The target is a DUF3630 family protein from unclassified Okeania, and the sequence shown may be only one domain of it.

Target sequence: MTQQQIATSPGLLEQLQELLQHPDFGFDVEIEQLTGATIYTFDTERSNFDLILESQSAILMQYYFIPSPDGEIDYWDVEFKKAHQIESVQKFLDLIK

Starting antibody, heavy then light variable domain: VH: QVQLQQPGTDLVKPGASVKLSCKASGYTFTSAFMHWVKQRPGQGLEWIGNIYPEDDEINQNEKFKNKATLTVDKSSSTAYMHLSSLTSEDSAVYYCAILLVRRSYWGQGTTLTVSS VL: DIVMTQSQKFMSTSVGDRVSVTCKASQNIYLYLAWYQQKPGQSPKALIYSTSVRESGVPDRFTGSGSGTDFTLTISDVQSEDLTEYFCEQYFSEVRTFGGGTKLEIK

Co-folded model of the target and the binder:
């Protein structure tokens, strides 16, 4: 199975939405609605992710957690690392591991 | 405390090159990108590029591809920007900065004057 | 590259007024926008990230709004120390870009 075949399948957006909200996903997801887009935010051990879903595109913004440079215990900051075009559920799963 | 220490001024002649420095302290130098930003008098901020000291990953504004070269010296926690073929258009304040999403840390800037 | 446009370079206002600084992105940047303040002779200071979230210590008279391509920094009850320069910045892409700046001046 190729990523292009998965990306052209009807319902990629729906599949991702269902995955992110499934109890077995394993990460707490925050949801923000924008005009024309929905942003799903969650943290893994090393990264903060925003998955931006629109009608025909999925973009995964990846940030790494950085301890605050000034040493404040209660604050972690993030630094942008990369934006990924998501063409398939498998690519999404591979990136967040 | 994070500190980014830059020389205050540098005066150079047209056609020459210069290597601007930014000495970092107060954090783990390899843990964040070092950014460089240009500001001409009376004008806005212009992002030049960044470098990740851990592995020398560079991302750069295409406008500065042939003008600026970014390097680091991990042993001295110092970032460098080499500017070549200087013209009066290169006269500006040059900042080094750490640009995290929630916080930023800026050097005081080096004022570069390109004049005969 | 994503072009950030602040269409007014100068704006006149008075202490106590409400003023809005605008910023337009050349493509959808969702909420990945920051605002900076810069006083003469000083380095830039971050005010707002993620379009509307004030950084610690920033007075609540500064508010950010917008999404997508159109963004606004609003200053209510302008103080004399607010009569300086403001820049927007996008951090949606690896190549960060700034607006050209808007300087607030006394009317």
């Amino acid at each position: 199975m190729t990523q292009q075949q998965i990306a052209t399948s009807p319902g990629l957006l729906e599949q991702l939405q269902e995955l992110l909200q499934h109890p077995d996903f394993g990460f707490d997801v925050e949801i923000e609605q924008l005009t024309g887009a929905t942003i799903y935010t969650f943290d893994t051990e090393r990264s903060n992710f925003d998955l931006i879903l629109e009608s025909q595109s999925a973009i995964l913004m990846q940030y790494y957690f950085i301890p605050s440079p000034d040493g404040e215990i209660d604050y972690w900051d993030v630094e942008f690392k990369k934006a990924h075009q998501i063409e398939s559920v498998q690519k999404f799963l591979d990136l967040i591991k | 405390q994070v500190q980014l220490q830059q020389p205050g001024t540098d005066l150079v002649k047209p056609g020459a090159s210069v290597k601007l420095s930014c000495k970092a302290s107060g954090y783990t130098f390899t843990s964040a990108f070092m950014h460089w930003v240009k500001q001409r008098p009376g004008q806005g901020l212009e992002w030049i590029g960044n470098i990740y000291p851990e592995d020398d990953e560079i991302n750069q504004n295409e406008k500065f591809k042939n003008k600026a070269t970014l390097t680091v010296d991990k042993s001295s926690s110092t970032a460098y920007m080499h500017l070549s073929s200087l013209t009066s258009e290169d006269s500006a304040v040059y900042y080094c900065a750490i640009l995290l999403v929630r916080r930023s840390y800026w050097g005081q800037g080096t004022t570069l004057t390109v004049s005969s | 590259d994503i072009v950030m446009t602040q269409s007014q370079k100068f704006m006149s206002t008075s202490v106590g007024d409400r003023v809005s600084v605008t910023c337009k992105a050349s493509q959808n940047i969702y909420l990945y926008l920051a605002w900076y303040q810069q006083k003469p002779g000083q380095s830039p200071k971050a005010l707002i990230y993620s379009t509307s979230v004030r950084e610690s210590g920033v007075p609540d008279r500064f508010t950010g709004s917008g999404s997508g391509t159109d963004f606004t920094l609003t200053i209510s009850d302008v103080q004399s120390e607010d009569l300086t320069e403001y820049f927007c910045e996008q951090y949606f892409s690896e190549v960060r870009t700034f607006g050209g700046g808007t300087k607030l001046e006394i009317k």

Residues are counted sequentially along each chain as shown. Every structure here is predicted, and every verdict on binding is computed from those predicted interfaces; nothing has been measured.

Let's begin in the first heavy-chain loop, CDR-H1, with heavy S31F. Ser31 is small and polar, and it only brushes the target's Ile66. Real talk, is swapping it for phenylalanine bad news for binding?

Result: No, good news: predicted binding rises, and S31F joins the working design. Phe31 now rests against the target's Pro67. Nearby, heavy Phe33 gains Lys81 and heavy Tyr52 gains Tyr64, while heavy Val2 trades Pro69 for Trp76. Some contacts go too: heavy Leu100 leaves Pro69, and the side chain of heavy Arg102 drops its hydrogen bond to the backbone of Trp76. A likely reason for the gain is that a large hydrophobic side chain suits this greasy edge better than a small polar one.

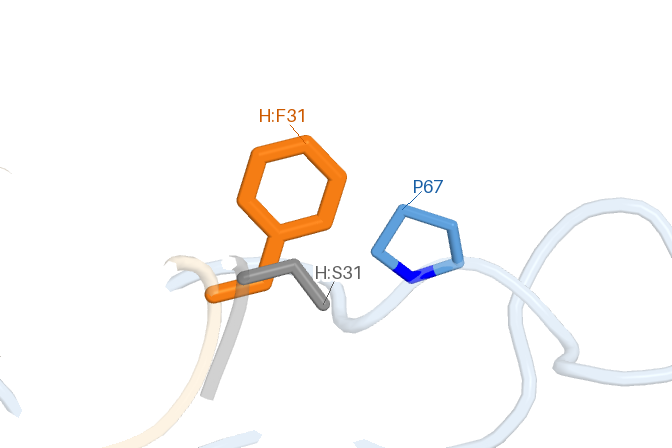
Heavy S31F beside the target's Pro67, with the old side chain in gray, the new one in orange and the target in blue. Each close-up shows one of several predicted models, with close polar atoms joined by dashes; the text follows the consensus of the predictions, so the two can differ.

Now to the third heavy loop, CDR-H3. Arg102 forms a salt bridge with the target's Asp77, packs against it, and hydrogen-bonds to it through its own backbone. Good or bad for binding: heavy R102L?

Result: Bad, by the prediction, so Arg102 stays. Leu102 keeps the packing and the backbone hydrogen bond to Asp77, but it has no charge with which to keep the salt bridge. That missing charge pair is the likely cost, though heavy Tyr52 also lets go of Tyr64.

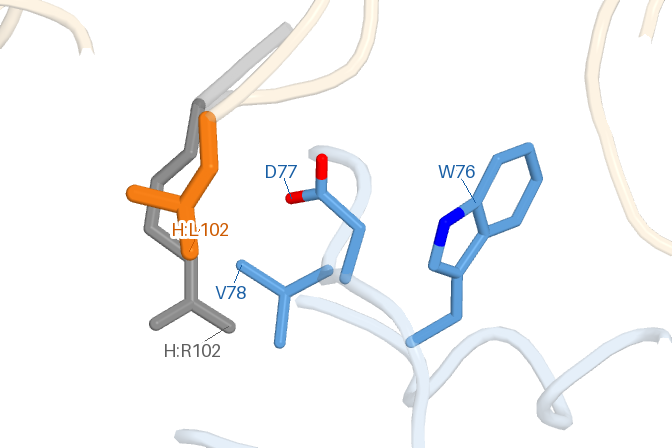
Heavy R102L, drawn with the target's Trp76, Asp77 and Val78.

One residue back sits heavy Val101. It packs on the target's Tyr63 and Val78, and its backbone pairs with the backbone of Val78. If it isn't too much trouble, could you let me know whether heavy V101S is likely to hurt the interaction with the target?

Result: Yes, it likely hurts it, and the working design is unchanged. Ser101 keeps the backbone pairing, still touches Val78, and even adds a side-chain hydrogen bond to that residue's backbone. What it loses is Tyr63. The inference is that hydrophobic surface is worth more here than one extra polar contact. On the light chain, Glu94 also loses its contact with Lys82.

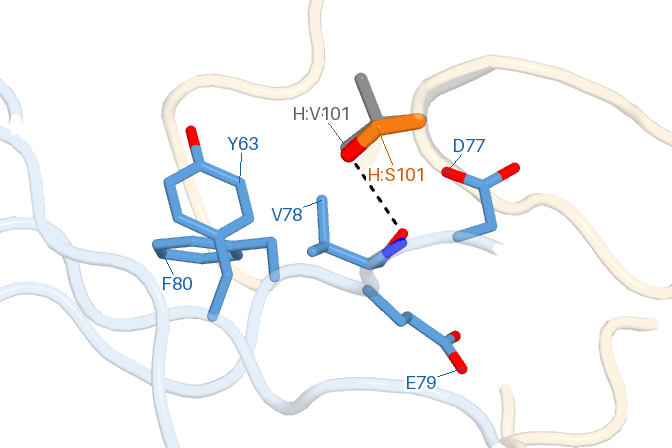
Heavy V101S, with the target's Tyr63, Asp77, Val78, Glu79 and Phe80.

Next door is heavy Leu100, also in CDR-H3, which packs across the target's Trp76, Asp77 and Glu79. Two of those three are acidic, so a lysine might look tempting. How would binding to the target shift if the binder took on heavy L100K?

Result: It would probably weaken, and by a large margin; Leu100 is kept. Lys100 does form a salt bridge with Asp77, and it packs on Ile66, Asp77 and Val78. But it gives up Trp76 and Glu79, and its neighbors lose ground: heavy Val2 leaves Trp76, heavy Phe33 leaves Lys81 and heavy Tyr52 leaves Tyr64. The new charge pair apparently doesn't repay the hydrophobic contact that was lost.

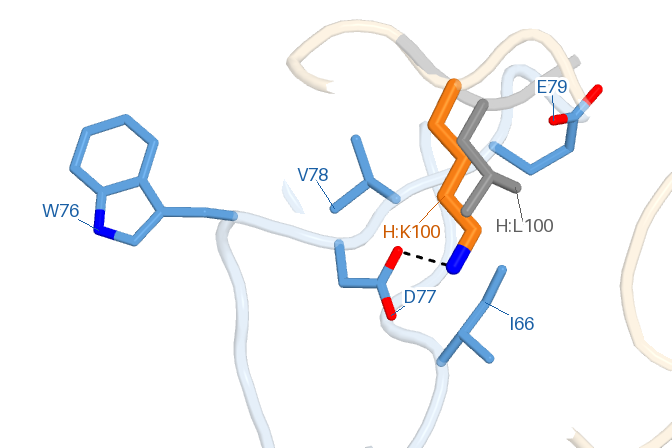
Heavy L100K near the target's Ile66, Trp76, Asp77, Val78 and Glu79.

Back to CDR-H1, where heavy Ala32 merely grazes the target's Glu79. Lysine would bring length and a positive charge close to that acid. Would the heavy A32K candidate bind the target better or worse than the working design?

Result: Worse than the working design, and far worse, by the prediction, so Ala32 remains. Lys32 packs on Ile66 and makes no salt bridge with Glu79. Meanwhile heavy Glu57 loses its salt bridge with Lys81, heavy Phe33 loses its contact with that same lysine, and heavy Val2 loses Trp76. A charged side chain set against a hydrophobic isoleucine, without an acidic partner, is a plausible cause.

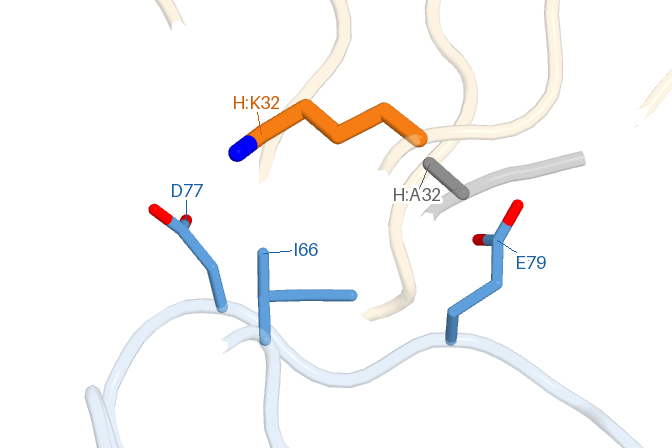
Heavy A32K, drawn with the target's Ile66, Asp77 and Glu79.

Over to the light chain and its first loop, CDR-L1. Tyr32 hydrogen-bonds to the target's Asp50 and packs on Asp50, Ile52, Met61 and Tyr63. Real talk, is light Y32N bad news for binding?

Result: Yes, predicted binding suffers, and Tyr32 stays. Asn32 manages one hydrogen bond, to Tyr63, and everything the tyrosine held is gone. Heavy Tyr52 picks up a hydrogen bond to Arg46, evidently not enough to compensate. The likely explanation is size: asparagine is too small to replace the broad aromatic face.

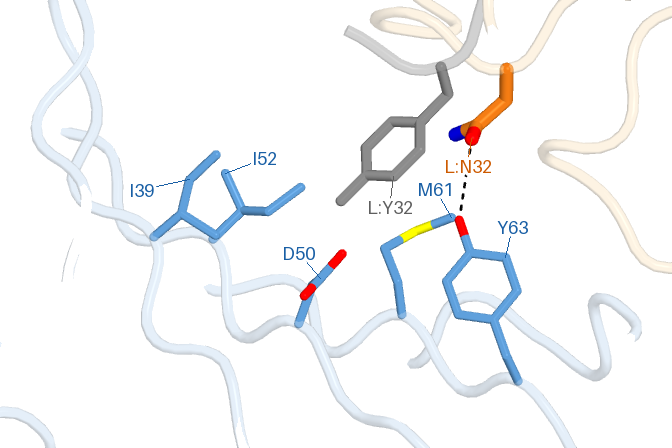
Light Y32N, with the target's Ile39, Asp50, Ile52, Met61 and Tyr63.

This time two mutations arrive together. In CDR-H2, heavy Glu57 holds a salt bridge with the target's Lys81. In CDR-L3, light Tyr91 lightly touches Met61, Tyr63 and Phe80. Good or bad for binding: heavy E57K + light Y91F?

Result: Bad, the prediction says, and neither is carried forward. Lys57 finds no lasting partner on the target, which fits two positive charges having no reason to pair. Phe91 still touches Tyr63 and Phe80 only lightly. Around them, heavy Phe33 exchanges Lys81 for Tyr64, and heavy Leu100 exchanges Trp76 for Ile66. The lost salt bridge is a reasonable suspect, but the pair was never split, so the blame can't be assigned.

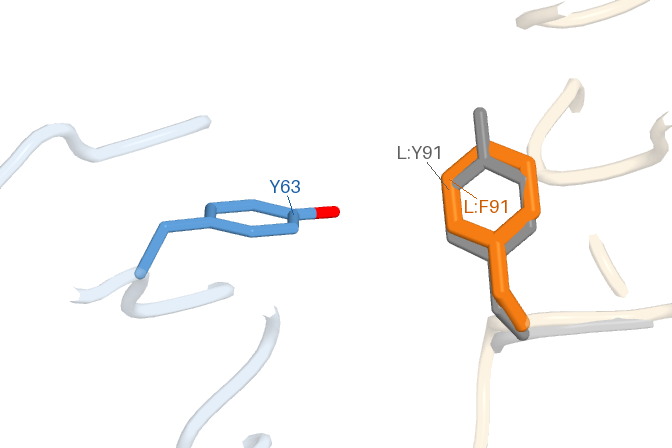
Light Y91F, from the candidate that also carries heavy E57K, beside the target's Tyr63.

Another pair, both on the light chain. Gln27, in CDR-L1, has no lasting contact with the target. Glu94, in CDR-L3, packs on Phe80 and Lys82. If it isn't too much trouble, could you let me know whether light Q27Y + E94W is likely to hurt the interaction with the target?

Result: Yes, it likely hurts it, and the working design stands. Tyr27 reaches only the edge of Met1, while Trp94 keeps Phe80 and loses Lys82. On the heavy chain, Arg102 drops its salt bridge with Asp77 and Phe33 drops Lys81, though Leu100 gains Ile66. Replacing an acid that sits beside a lysine may be part of the cost, but the two mutations can't be separated.

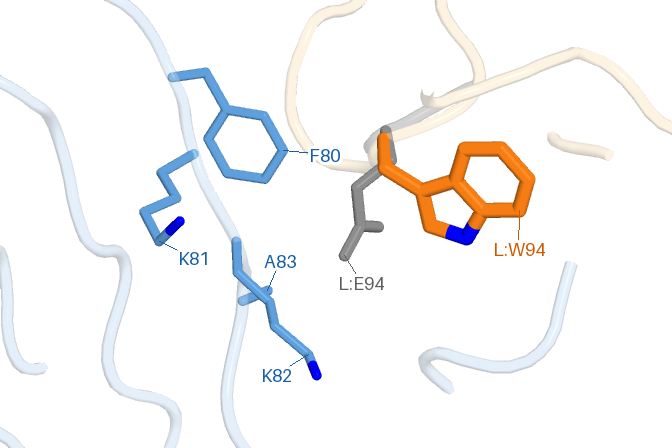
Light E94W, with the target's Phe80, Lys81, Lys82 and Ala83.

We return to heavy position 32, where Ala32 still just grazes the target's Glu79, and add a change in CDR-H3, where Tyr105 packs on Trp76. How would binding to the target shift if the binder took on heavy A32V + Y105M?

Result: It would probably strengthen, and both mutations enter the working design. Val32 now packs on Ile66, a sensible match of one hydrophobic side chain with another. Met105 has no lasting contact, but heavy Ile98 takes up a place against Trp76. Heavy His35 loses a hydrogen bond to Glu79. The valine contact is the clearest gain, yet the two came together, so the credit stays shared.

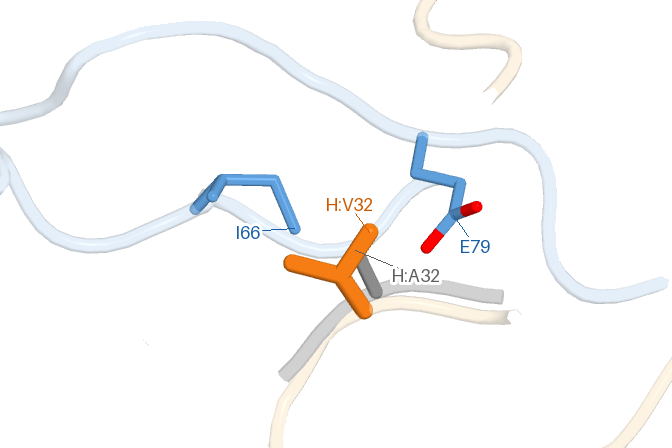
Heavy A32V, drawn with the target's Ile66 and Glu79.

Still in CDR-H1, heavy Tyr27 lies at the margin, lightly touching the target's Pro69 and Trp76. Methionine is slimmer and flexible. Would the heavy Y27M candidate bind the target better or worse than the working design?

Result: Neither; about the same, by the prediction, and Tyr27 is retained for now. Met27 settles more firmly on Pro69, but heavy Ile98 leaves Trp76 and light Tyr32 leaves Tyr63. Small gains and small losses may simply cancel.

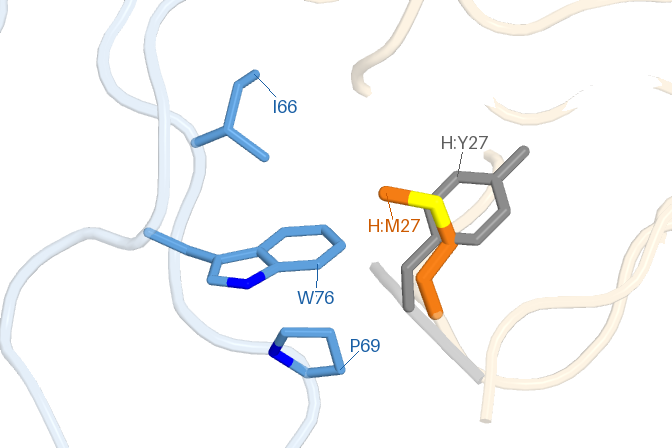
Heavy Y27M, with the target's Ile66, Pro69 and Trp76.

Three at once now. Heavy Gly26, in CDR-H1, grazes the target's Pro69. Light Tyr32 has its hydrogen bond to Asp50 and its packing on Asp50, Ile52, Met61 and Tyr63. Light Tyr91 skims Met61, Tyr63 and Phe80. Real talk, is heavy G26S + light Y32P + light Y91F bad news for binding?

Result: Yes, predicted binding suffers badly, and none of the three is kept. Ser26 gains a hydrogen bond to Asp70 and Phe91 packs on Phe80, but Pro32 holds only Met61. Heavy Val2, Ile98 and Leu100 all come off Trp76, although heavy Arg102 moves onto it. Losing the tyrosine at light 32 is the likeliest contributor, since proline offers neither its aromatic ring nor its hydroxyl; the trio was not tested apart.

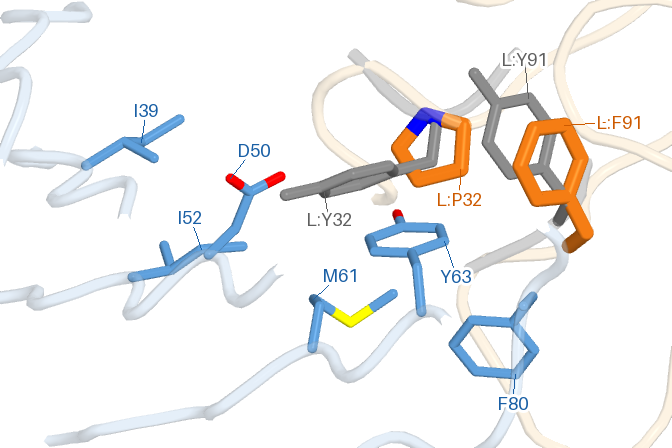
Light Y32P and Y91F, drawn with the target's Ile39, Asp50, Ile52, Met61, Tyr63 and Phe80.

Light Y32N was tried before on an earlier working design. Tyr32 makes the same contacts now: the hydrogen bond to the target's Asp50, and packing on Asp50, Ile52, Met61 and Tyr63. With heavy Val32 and Met105 in place, good or bad for binding: light Y32N?

Result: Bad again, as predicted binding falls, and Tyr32 stays. Asn32 is once more left with a single hydrogen bond to Tyr63. The same loss on two backgrounds strengthens the inference that this spot needs the tyrosine's reach and surface.

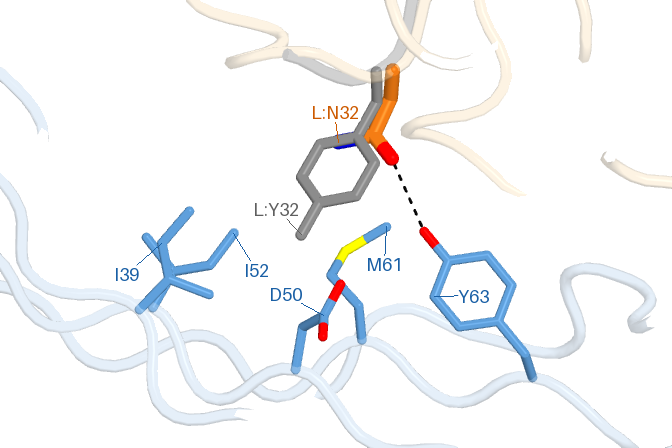
Light Y32N on the later background, with the target's Ile39, Asp50, Ile52, Met61 and Tyr63.

What if light position 32 keeps its ring and loses only the hydroxyl? The candidate pairs that with a bigger side chain at heavy 32, where Val32 packs on the target's Ile66. If it isn't too much trouble, could you let me know whether heavy V32F + light Y32F is likely to hurt the interaction with the target?

Result: Yes, it likely hurts it, and severely; both mutations are dropped. The model no longer settles on a trustworthy placement of the binder, so there are no new contacts to interpret. Nor can we tell which phenylalanine is responsible.

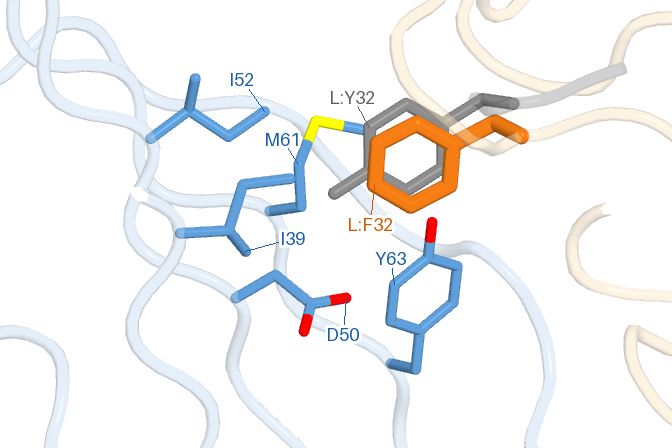
Light Y32F, with the target's Ile39, Asp50, Ile52, Met61 and Tyr63.

Heavy V32F comes back with a different companion. Val32 packs on the target's Ile66, and heavy Glu57 holds its salt bridge with Lys81. How would binding to the target shift if the binder took on heavy V32F + E57K?

Result: It would probably weaken, again by a lot, and the working design keeps Val32 and Glu57. Here too the predicted placement is unreliable, so contacts can't explain the fall. Phenylalanine may be too bulky at heavy 32, but both candidates that carry it carry something else as well.

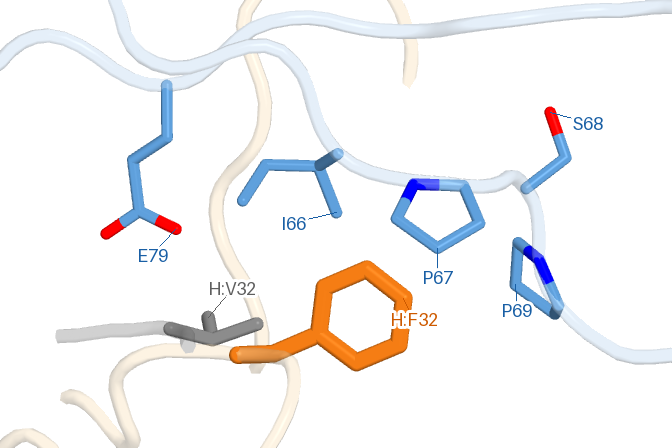
Heavy V32F, drawn with the target's Ile66, Pro67, Ser68, Pro69 and Glu79.

Heavy Arg103, in CDR-H3, is busy: a salt bridge with the target's Asp77, a backbone hydrogen bond to the same residue, a side-chain hydrogen bond to the backbone of Trp76, and packing on both. Light Phe92, in CDR-L3, packs on Met61. Would the heavy R103W + light F92L candidate bind the target better or worse than the working design?

Result: Worse than the working design, and far worse, by the prediction; both are rejected. Trp103 keeps Trp76 and the backbone hydrogen bond but loses the salt bridge, and Leu92 still packs on Met61. Heavy Phe33 loses Lys81, heavy Ile98 loses Trp76 and light Tyr32 loses Met61, against new hydrogen bonds from heavy His35 to Glu79 and light Asn28 to Glu54. These contacts don't account for so large a drop.

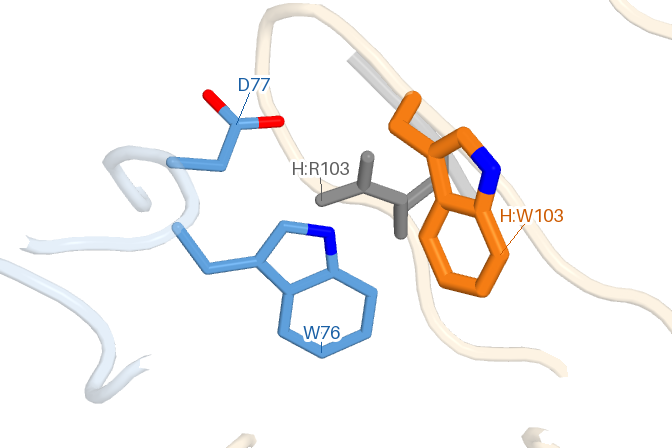
Heavy R103W beside the target's Trp76 and Asp77.

Heavy Y27M gets another hearing, now in company. Heavy Tyr27 grazes the target's Pro69 and Trp76; light Leu31, in CDR-L1, grazes Glu32 and Leu34; light Tyr91 grazes Met61, Tyr63 and Phe80. Real talk, is heavy Y27M + light L31K + light Y91K bad news for binding?

Result: No, good news: predicted binding rises, and all three join the working design. Met27 packs on Pro69 and Trp76. Lys31 forms a salt bridge with Glu32 and packs on Ile39, while Lys91 only skims Met61 and Phe80. Light Asn28 gains a hydrogen bond to Glu54. Since Y27M alone made little difference, the new charge pair at light 31 is a likely contributor, though the trio doesn't prove it.

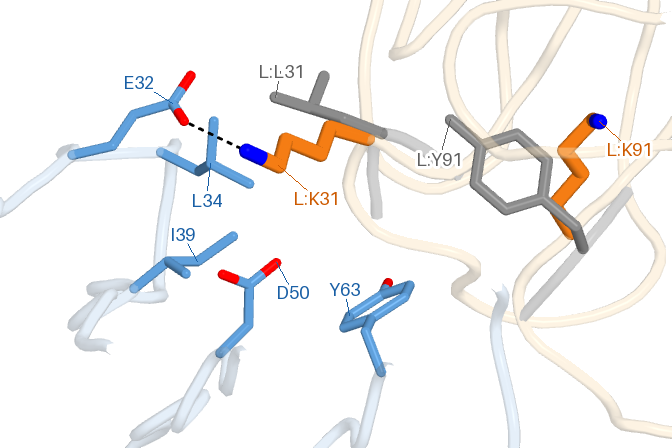
Light L31K and Y91K, with the target's Glu32, Leu34, Ile39, Asp50 and Tyr63.

Two tyrosines are up next. Heavy Tyr52, in CDR-H2, packs on the target's Tyr64. Light Tyr30, in CDR-L1, packs on Ala37, Ile52, Glu54 and Ile59 and hydrogen-bonds to Glu54. Good or bad for binding: heavy Y52E + light Y30R?

Result: Bad, with a large predicted loss, and both tyrosines stay. On paper the charges find partners: Glu52 with Lys81, and Arg30 with Glu32 and Asp50, plus packing on Ile39. Yet heavy Met27 and Leu100 leave Trp76, and heavy Val32 leaves Ile66. It seems that new salt bridges don't make up for the lost aromatic packing, though which swap costs more is unknown.

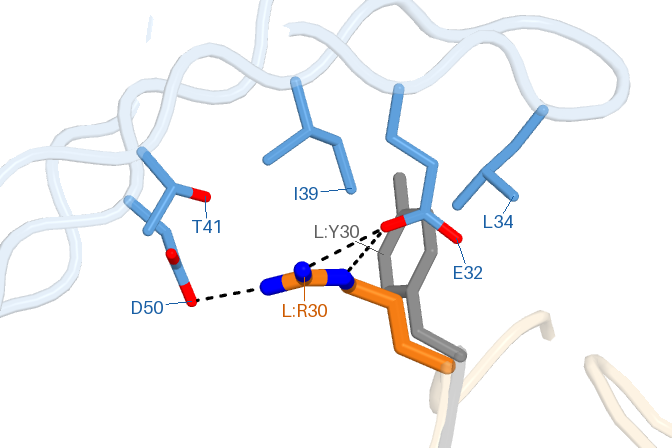
Light Y30R, with the old binder laid onto the new pose, near the target's Glu32, Leu34, Ile39, Thr41 and Asp50.

Finally for this stretch of the heavy chain, Phe31 brushes the target's Ile66, while Arg103 has its salt bridge and backbone hydrogen bond to Asp77, its side-chain hydrogen bond to the backbone of Trp76, and packing on Trp76. If it isn't too much trouble, could you let me know whether heavy F31V + R103V is likely to hurt the interaction with the target?

Result: No, the interaction probably stays the same, and the working design is left as it was. Val31 packs on Pro67. Val103 keeps Trp76 and the backbone hydrogen bond, but loses the salt bridge and the side-chain hydrogen bond. Heavy Val2 gains Pro69, while heavy Met27 loses Trp76. Perhaps Arg103's charge matters less than it looks, or the other change offsets its loss.

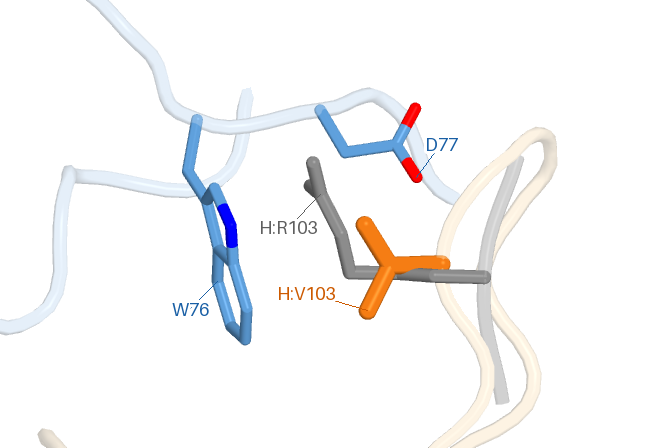
Heavy R103V, drawn with the target's Trp76 and Asp77.

The best design overall is therefore the one carrying heavy Y27M, S31F, A32V and Y105M with light L31K and Y91K. It is predicted to bind far better than the starting antibody.

Final antibody, heavy then light variable domain: VH: QVQLQQPGTDLVKPGASVKLSCKASGMTFTFVFMHWVKQRPGQGLEWIGNIYPEDDEINQNEKFKNKATLTVDKSSSTAYMHLSSLTSEDSAVYYCAILLVRRSMWGQGTTLTVSS VL: DIVMTQSQKFMSTSVGDRVSVTCKASQNIYKYLAWYQQKPGQSPKALIYSTSVRESGVPDRFTGSGSGTDFTLTISDVQSEDLTEYFCEQKFSEVRTFGGGTKLEIK

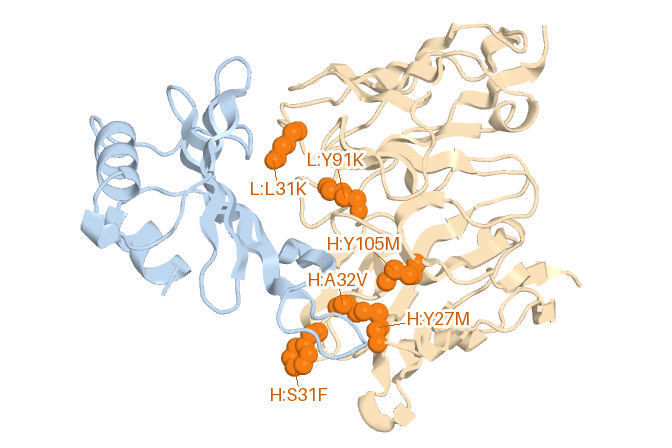
The whole final complex, with the target in pale blue, the binder in pale orange, and the side chains that differ from the start as orange spheres.

So what does this target want from a binder? The predictions favor a hydrophobic heavy-chain surface against Ile66, Pro67, Pro69 and Trp76. Leucine at heavy 100 and valine at heavy 101 are the clearest requirements, because lysine and serine there each fail alone. Heavy 31 accepts phenylalanine, and perhaps valine. Heavy 32 favors a modest hydrophobic side chain: lysine fails outright, and phenylalanine appears only in failing pairs.

Charge pays where it has a partner and costs no packing. Arg102 facing Asp77 is the best supported case; Glu57 facing Lys81 and light Lys31 facing Glu32 look useful, but were tested only in company. Arg103 is less certain, since valine there held level in a pair while tryptophan came with a large loss in another.

On the light chain, keep tyrosine at 32, where asparagine fails twice, and probably at 30, where it covers Ile52 and Ile59 and reaches Glu54. Above all, the predictions advise against trading a well-packed hydrophobic or aromatic side chain for a charged one just because an opposite charge lies within reach.